Student: The target is the ATP-dependent Clp protease adapter protein ClpS: MTDSNVALKPKTVTKPKPEKPRLYKVLLLNDDYTPREFVTLVLKAVFRMSEETGRRVMMTAHKFGTAVVVVCTRDIAETKAKEAIDLAKDAGFPLMFTTEPEE

The starting nanobody is: QVQLVETGGGLVQPGGSLRLSCTASGFTFILGSMNWVRQAPGKGLEWLSGIRAYTGETYYVDSVKGRFTISRDNAKNTLYLQMNSLQPDDTAVYFCARNVFGFFGSIRGMDYWGQGTQVTVSS

Structure prediction before any mutation:
Amino acid sequence: MTDSNVALKPKTVTKPKPEKPRLYKVLLLNDDYTPREFVTLVLKAVFRMSEETGRRVMMTAHKFGTAVVVVCTRDIAETKAKEAIDLAKDAGFPLMFTTEPEE
Amino acid sequence: QVQLVETGGGLVQPGGSLRLSCTASGFTFILGSMNWVRQAPGKGLEWLSGIRAYTGETYYVDSVKGRFTISRDNAKNTLYLQMNSLQPDDTAVYFCARNVFGFFGSIRGMDYWGQGTQVTVSS
Repeated sequence: MTDSNVALKPKTVTKPKPEKPRLYKVLLLNDDYTPREFVTLVLKAVFRMSEETGRRVMMTAHKFGTAVVVVCTRDIAETKAKEAIDLAKDAGFPLMFTTEPEE
Repeated sequence: QVQLVETGGGLVQPGGSLRLSCTASGFTFILGSMNWVRQAPGKGLEWLSGIRAYTGETYYVDSVKGRFTISRDNAKNTLYLQMNSLQPDDTAVYFCARNVFGFFGSIRGMDYWGQGTQVTVSS
């Protein structure tokens, strides 16, 4: 029995320990206007994908309408999705990423 | 870290030409919209020209159309400004700058600037 559990210290007021962070998916949406090479560039630049992984994710969105890009905390997912959308906006493409909770 | 470095400035006679270069590092260059901006002595910043990320579409202020040409070499991470028919009122410090992502077309939306290169047009 360690004595750390019996030490008397001033009470601290803390919030309950949080549950595991809720995770969010970033989804890539297919569109008919954004070049495939550009999509792959964004996936590499924003989501740190290799060329091969970026192409696979891009082709998944092409074939199925959407692809999961990453699962992460809400703040990171929203930040990365916005960065990717802004890069596409600058280049004049309608490329879209969305976020949603992972169930 | 994002870094932009201008070179190619100098002294040139009226009617002469100069080519400025801006070497970029620390970001995926082709995804950056890039600009040239100058500051004449005692004056504010004047946007001159921009080149769009990825597509390379170019834009110019009216006063330099036909004399200045912006271009980029994405393989070399380098932005260029070819300046022809230079006149004394082109004397300024010339900067390259990158737009904040999502702010292409906004001169006030530039987040990274080079140190500038001096261009002096004088007899």

Where do they meet?

Tutor: All structures and effects on binding here are computed, not measured, and numbering is sequential along each chain. The binder's Ile30 and Leu31 in CDR1, Tyr54 in CDR2 and Phe101 in CDR3 cover a hydrophobic target patch of Phe38, Leu41, Leu87 and Phe93. Binder Arg52 and the backbone of residues 102 to 104 hydrogen-bond to target Asp90.

Student: What comes of tryptophan in place of Arg52, tyrosine in place of Phe101 and asparagine in place of Gly102?

Tutor: That mutant scores far below the start. The original residues meet target Leu87, Asp90 and Ala91, but no reliable complex emerges with their replacements, and the blame cannot be divided.

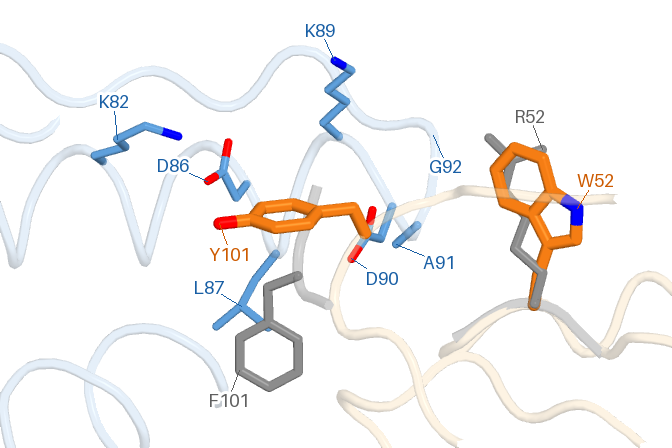
Tryptophan 52 and tyrosine 101 overlaid on the earlier pose near target Leu87 and Asp90, with old side chains gray, new ones orange and target residues blue. Throughout, dashed lines are the polar contacts of just the one model drawn; only those that persist from model to model count as bonds in the text.

Student: And tyrosine in place of Gly32?

Tutor: It is predicted to weaken binding. Tyrosine reaches target Leu87 where glycine has no steady contact, so the contacts don't explain the loss.

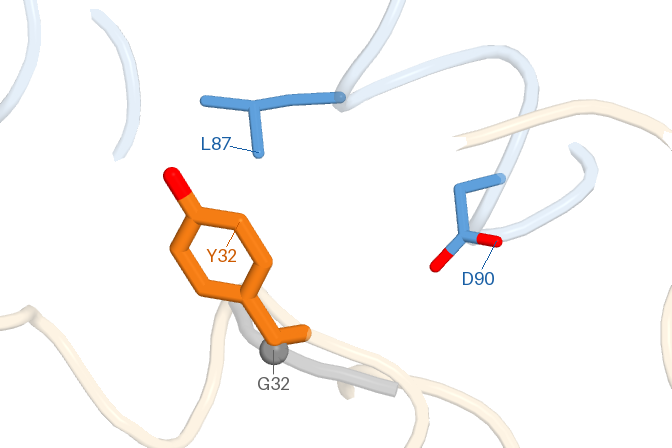
Tyrosine in place of Gly32, with target Leu87 and Asp90.

Student: Threonine in place of Phe103?

Tutor: This scores above the start and becomes the running best. The position loses its backbone hydrogen bond to target Asp90 and gains no contact, leaving the benefit unexplained.

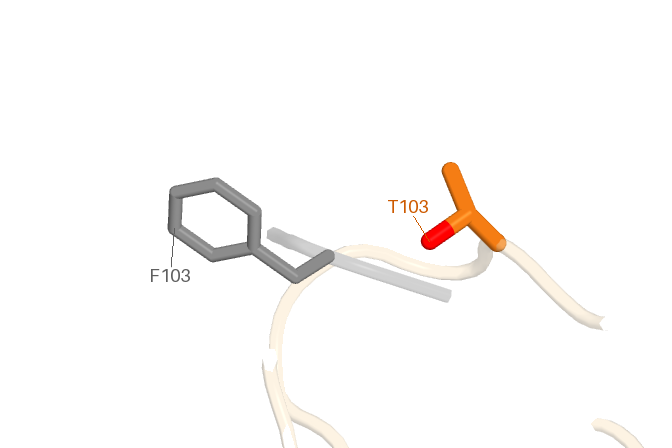
Threonine in place of Phe103, with the old binder overlaid on the new pose.

Student: What about tyrosine in place of Gly32 with proline in place of Phe101?

Tutor: The pair is computed to be favorable, and both carry forward. Tyrosine lies against target Leu87 and proline against Asp86 and Leu87, where their predecessors only graze the surface. That packing may outweigh a lost hydrogen bond from binder Ser33 to target Asp90, though neither mutation can be credited alone.

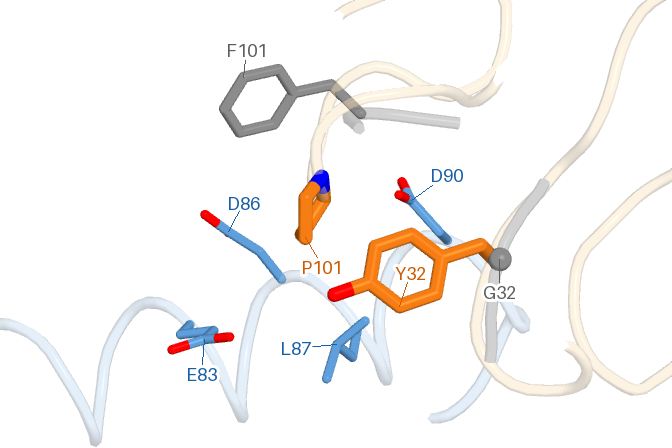
Proline 101 and tyrosine 32 near target Asp86 and Leu87, with the old binder overlaid on the new pose.

Student: Lysine in place of Ala53, methionine in place of Thr55 and histidine in place of Gly102?

Tutor: By the score, far inferior to the running best, with no dependable placement. Ala53 normally rests on target Ala91, Thr55 skims the surface, and Gly102 bonds to target Asp90. Larger residues may not fit.

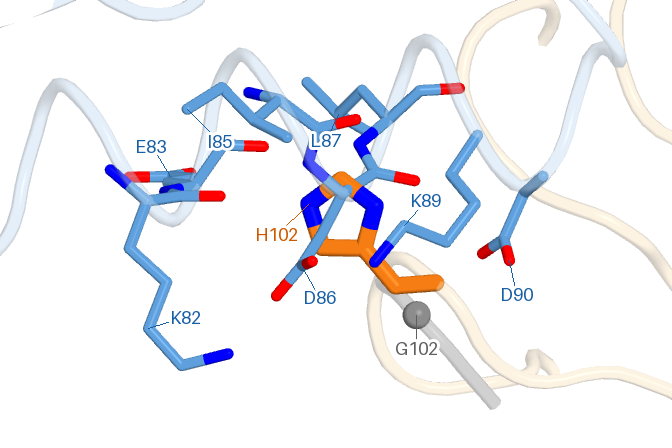
Histidine 102 overlaid on the earlier pose near target Asp86 and Asp90.

Student: Glutamate in place of Leu31, serine in place of Tyr32 and alanine in place of Gly102?

Tutor: These are predicted to weaken binding greatly, and the pose becomes uncertain. Leu31 sits among target Phe38, Leu41, Val42 and Leu87, probably a poor home for a charge, but the other mutations could also contribute.

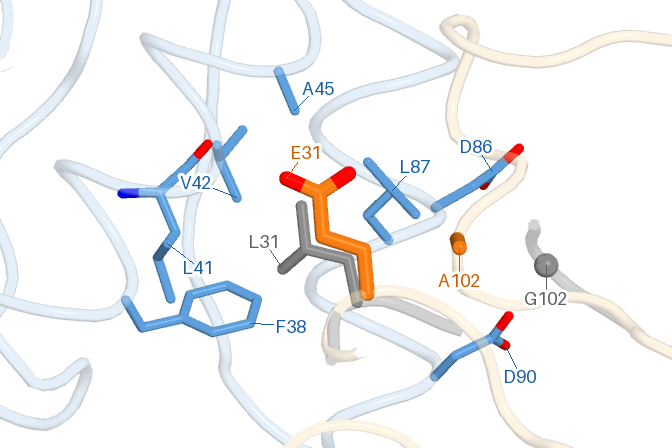
Glutamate 31 and alanine 102 overlaid on the earlier pose near target Phe38, Leu41 and Asp90.

Student: How does phenylalanine in place of Arg52 fare?

Tutor: It scores far below the running best. Arginine hydrogen-bonds to the backbone of target Asp90, whereas the ring only brushes that residue. Its lack of a donor probably explains the drop.

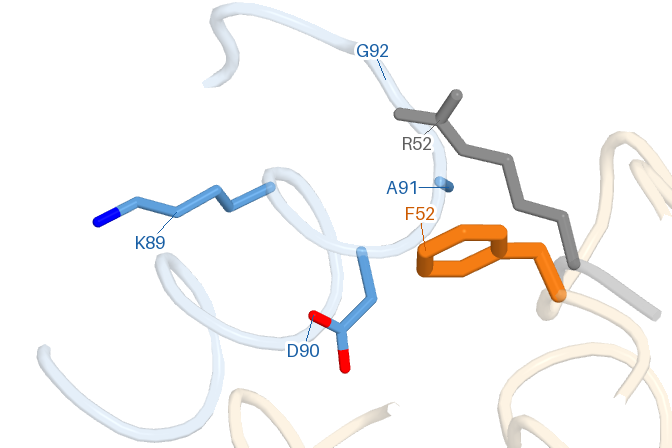
Phenylalanine in place of Arg52, with target Lys89, Asp90 and Ala91.

Student: Arginine in place of Tyr32, alanine in place of Val100 and glycine in place of Arg108?

Tutor: Together they are predicted to strengthen binding, giving a new running best. None makes much contact, and binder positions 31 and 32 both loosen from target Leu87. However, binder Ile30 now meets target Leu41, and the Thr103 backbone bonds to target Asp90, suggesting an indirect gain through loop positioning.

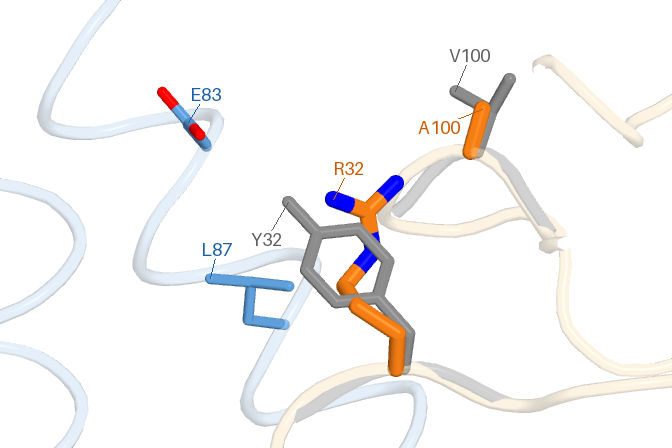
Arginine 32 and alanine 100, with target Glu83 and Leu87.

Student: Histidine in place of Ala53, isoleucine in place of Tyr54 and tyrosine in place of Pro101?

Tutor: That combination is computed to be highly unfavorable, with no trustworthy pose. It removes both the ring lying on the target's hydrophobic patch and the proline against target Asp86 and Leu87, so the cause is ambiguous.

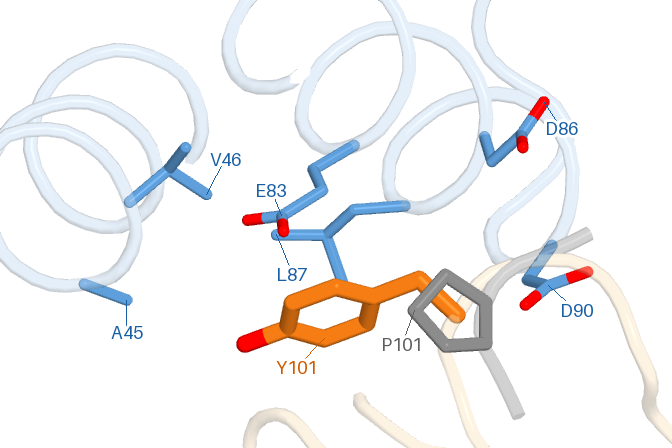
Tyrosine in place of Pro101, with target Asp86 and Leu87.

Student: Valine in place of Leu31 and methionine in place of Tyr54?

Tutor: The mutant scores far below the running best. The shorter valine misses target Val42, while methionine stays on the patch but loses the hydrogen bond to target Glu37. Reduced reach and the missing ring may both matter.

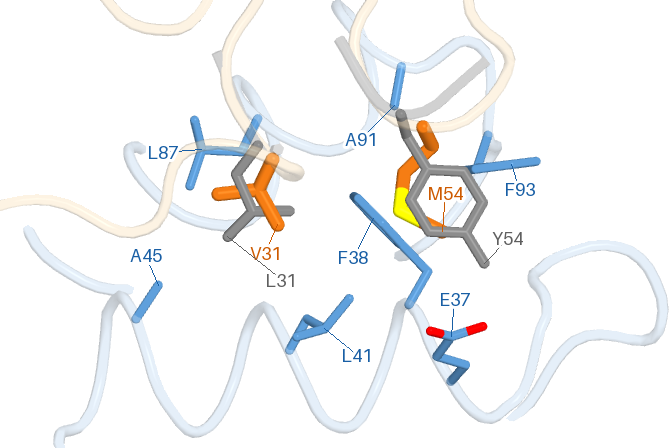
Valine 31 and methionine 54, with target Glu37, Phe38 and Leu41.

Student: Asparagine in place of Ser33 and tyrosine in place of Ala53?

Tutor: They are far inferior by the score. Both turn glancing contacts into packing and hydrogen bonds, to the target backbone at Asp90 and Leu87 respectively. Yet binder Ile30 loses target Leu41, and Leu31 loses target Phe38 and Leu41. The added bulk may lever CDR1 off the patch.

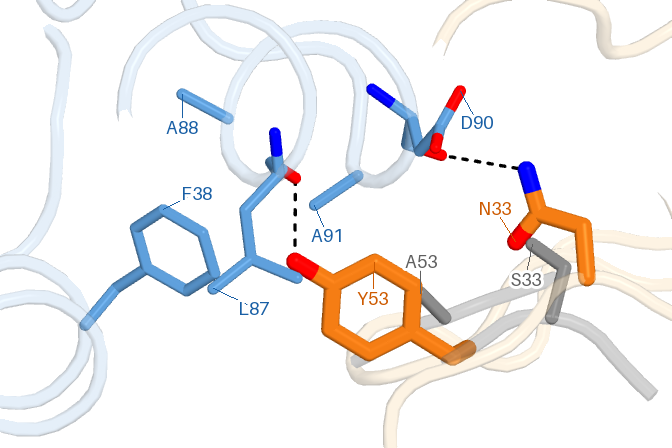
Asparagine 33 and tyrosine 53, with target Phe38, Leu87 and Asp90.

Student: Glutamate in place of Gly102?

Tutor: This alone is predicted to weaken binding sharply, leaving no credible pose. Glycine's backbone bonds to target Asp90, and an acid there could be repelled. Since every mutant replacing this glycine fares similarly, limited room or backbone shape may be the broader reason.

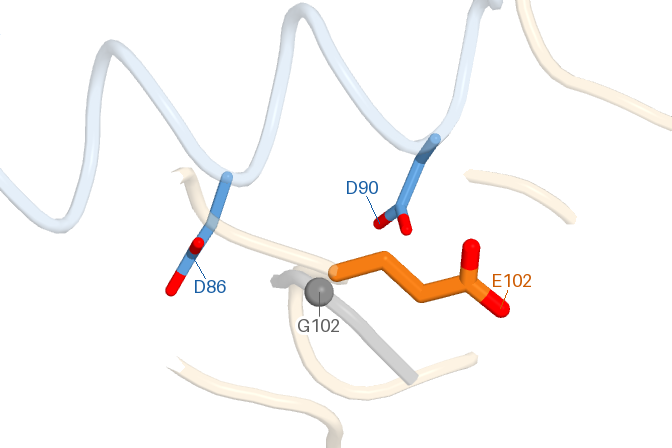
Glutamate 102 overlaid on the earlier pose near target Asp86 and Asp90.

Student: Alanine in place of Leu31 with leucine in place of Gly102?

Tutor: It scores far below the running best and cannot be placed reliably. Alanine probably gives up packing on the hydrophobic patch, while leucine may crowd target Asp90.

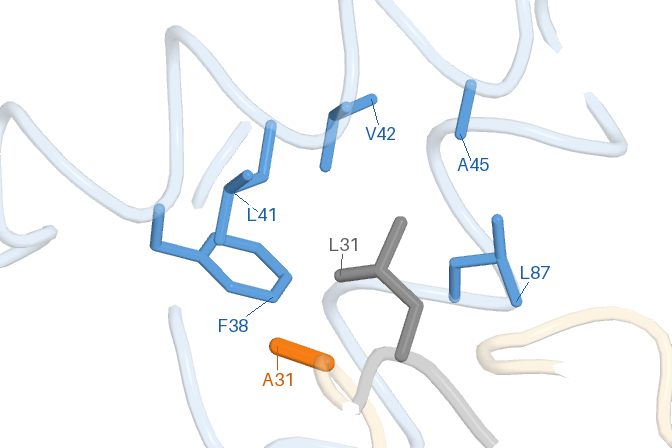
Alanine in place of Leu31, with target Phe38, Leu41 and Val42.

Student: Leucine in place of Tyr54?

Tutor: The mutation is computed to be strongly unfavorable. Leucine keeps target Phe38 and Phe93 but loses Leu41 and the bond to Glu37. Being hydrophobic seems insufficient here.

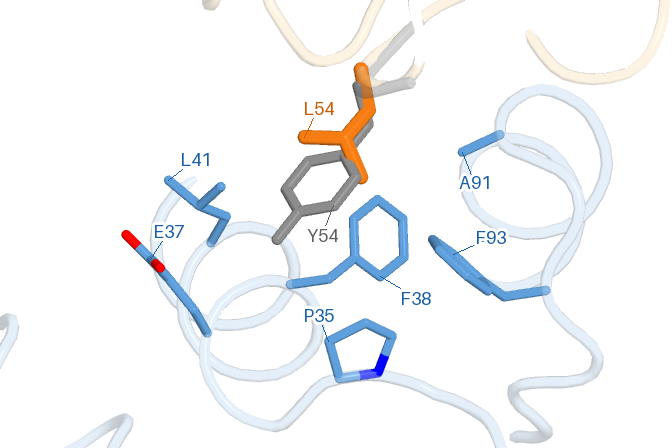
Leucine in place of Tyr54, with target Phe38, Leu41 and Phe93.

Student: Valine in place of Leu31 with phenylalanine in place of Thr55?

Tutor: That is inferior by the score. Phenylalanine gains packing against target Pro35 and Phe93, but valine again misses target Val42. That loss may outweigh the added contacts, though it isn't isolated.

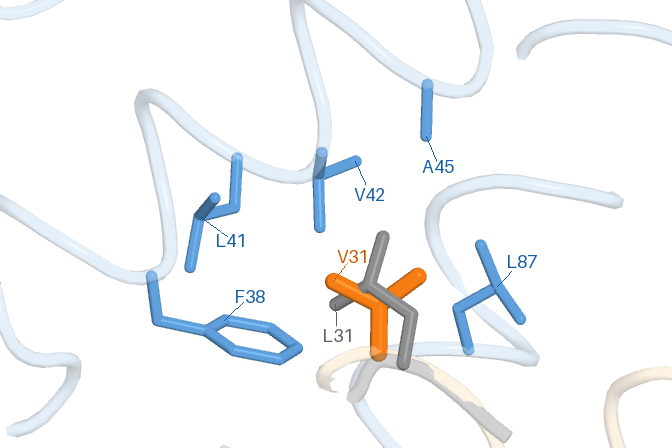
Valine in place of Leu31, with target Phe38, Leu41 and Val42.

Student: Phenylalanine in place of Tyr54?

Tutor: It scores about level with the running best, which keeps tyrosine. The ring still covers target Phe38, Leu41 and Phe93, and trades the Glu37 hydrogen bond for packing on Glu37 and Pro35. The ring apparently matters more than the hydroxyl.

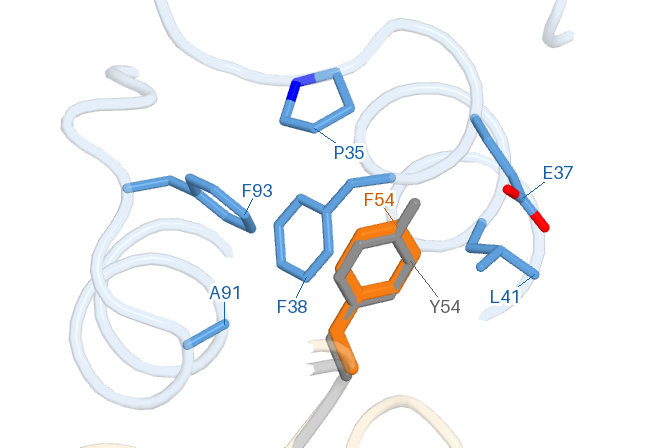
Phenylalanine in place of Tyr54, with target Glu37, Phe38 and Phe93.

Student: Which design is best overall?

Tutor: The one carrying Arg32, Ala100, Pro101, Thr103 and Gly108. It scores far above the start, with a confidently predicted interface: QVQLVETGGGLVQPGGSLRLSCTASGFTFILRSMNWVRQAPGKGLEWLSGIRAYTGETYYVDSVKGRFTISRDNAKNTLYLQMNSLQPDDTAVYFCARNAPGTFGSIGGMDYWGQGTQVTVSS

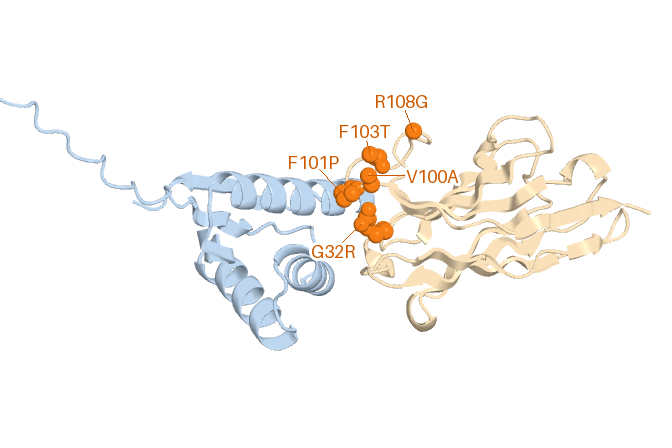
The final complex, with the target pale blue, the binder pale orange and side chains differing from the start as orange spheres.

Student: So what does this target want from a binder?

Tutor: The predictions favor covering its hydrophobic patch with Ile30, a side chain of leucine's reach at 31 and an aromatic ring at 54. They also favor surrounding target Asp90 with hydrogen bonds from binder Arg52 and the backbone of Gly102, Thr103 and Phe104, with compact Pro101 against target Asp86 and Leu87. They disfavor replacing Gly102, removing the donor at 52 or losing the ring at 54. Less certainly, since those mutations come in combinations, they argue against shrinking or charging 31 and adding bulk at 33 and 53.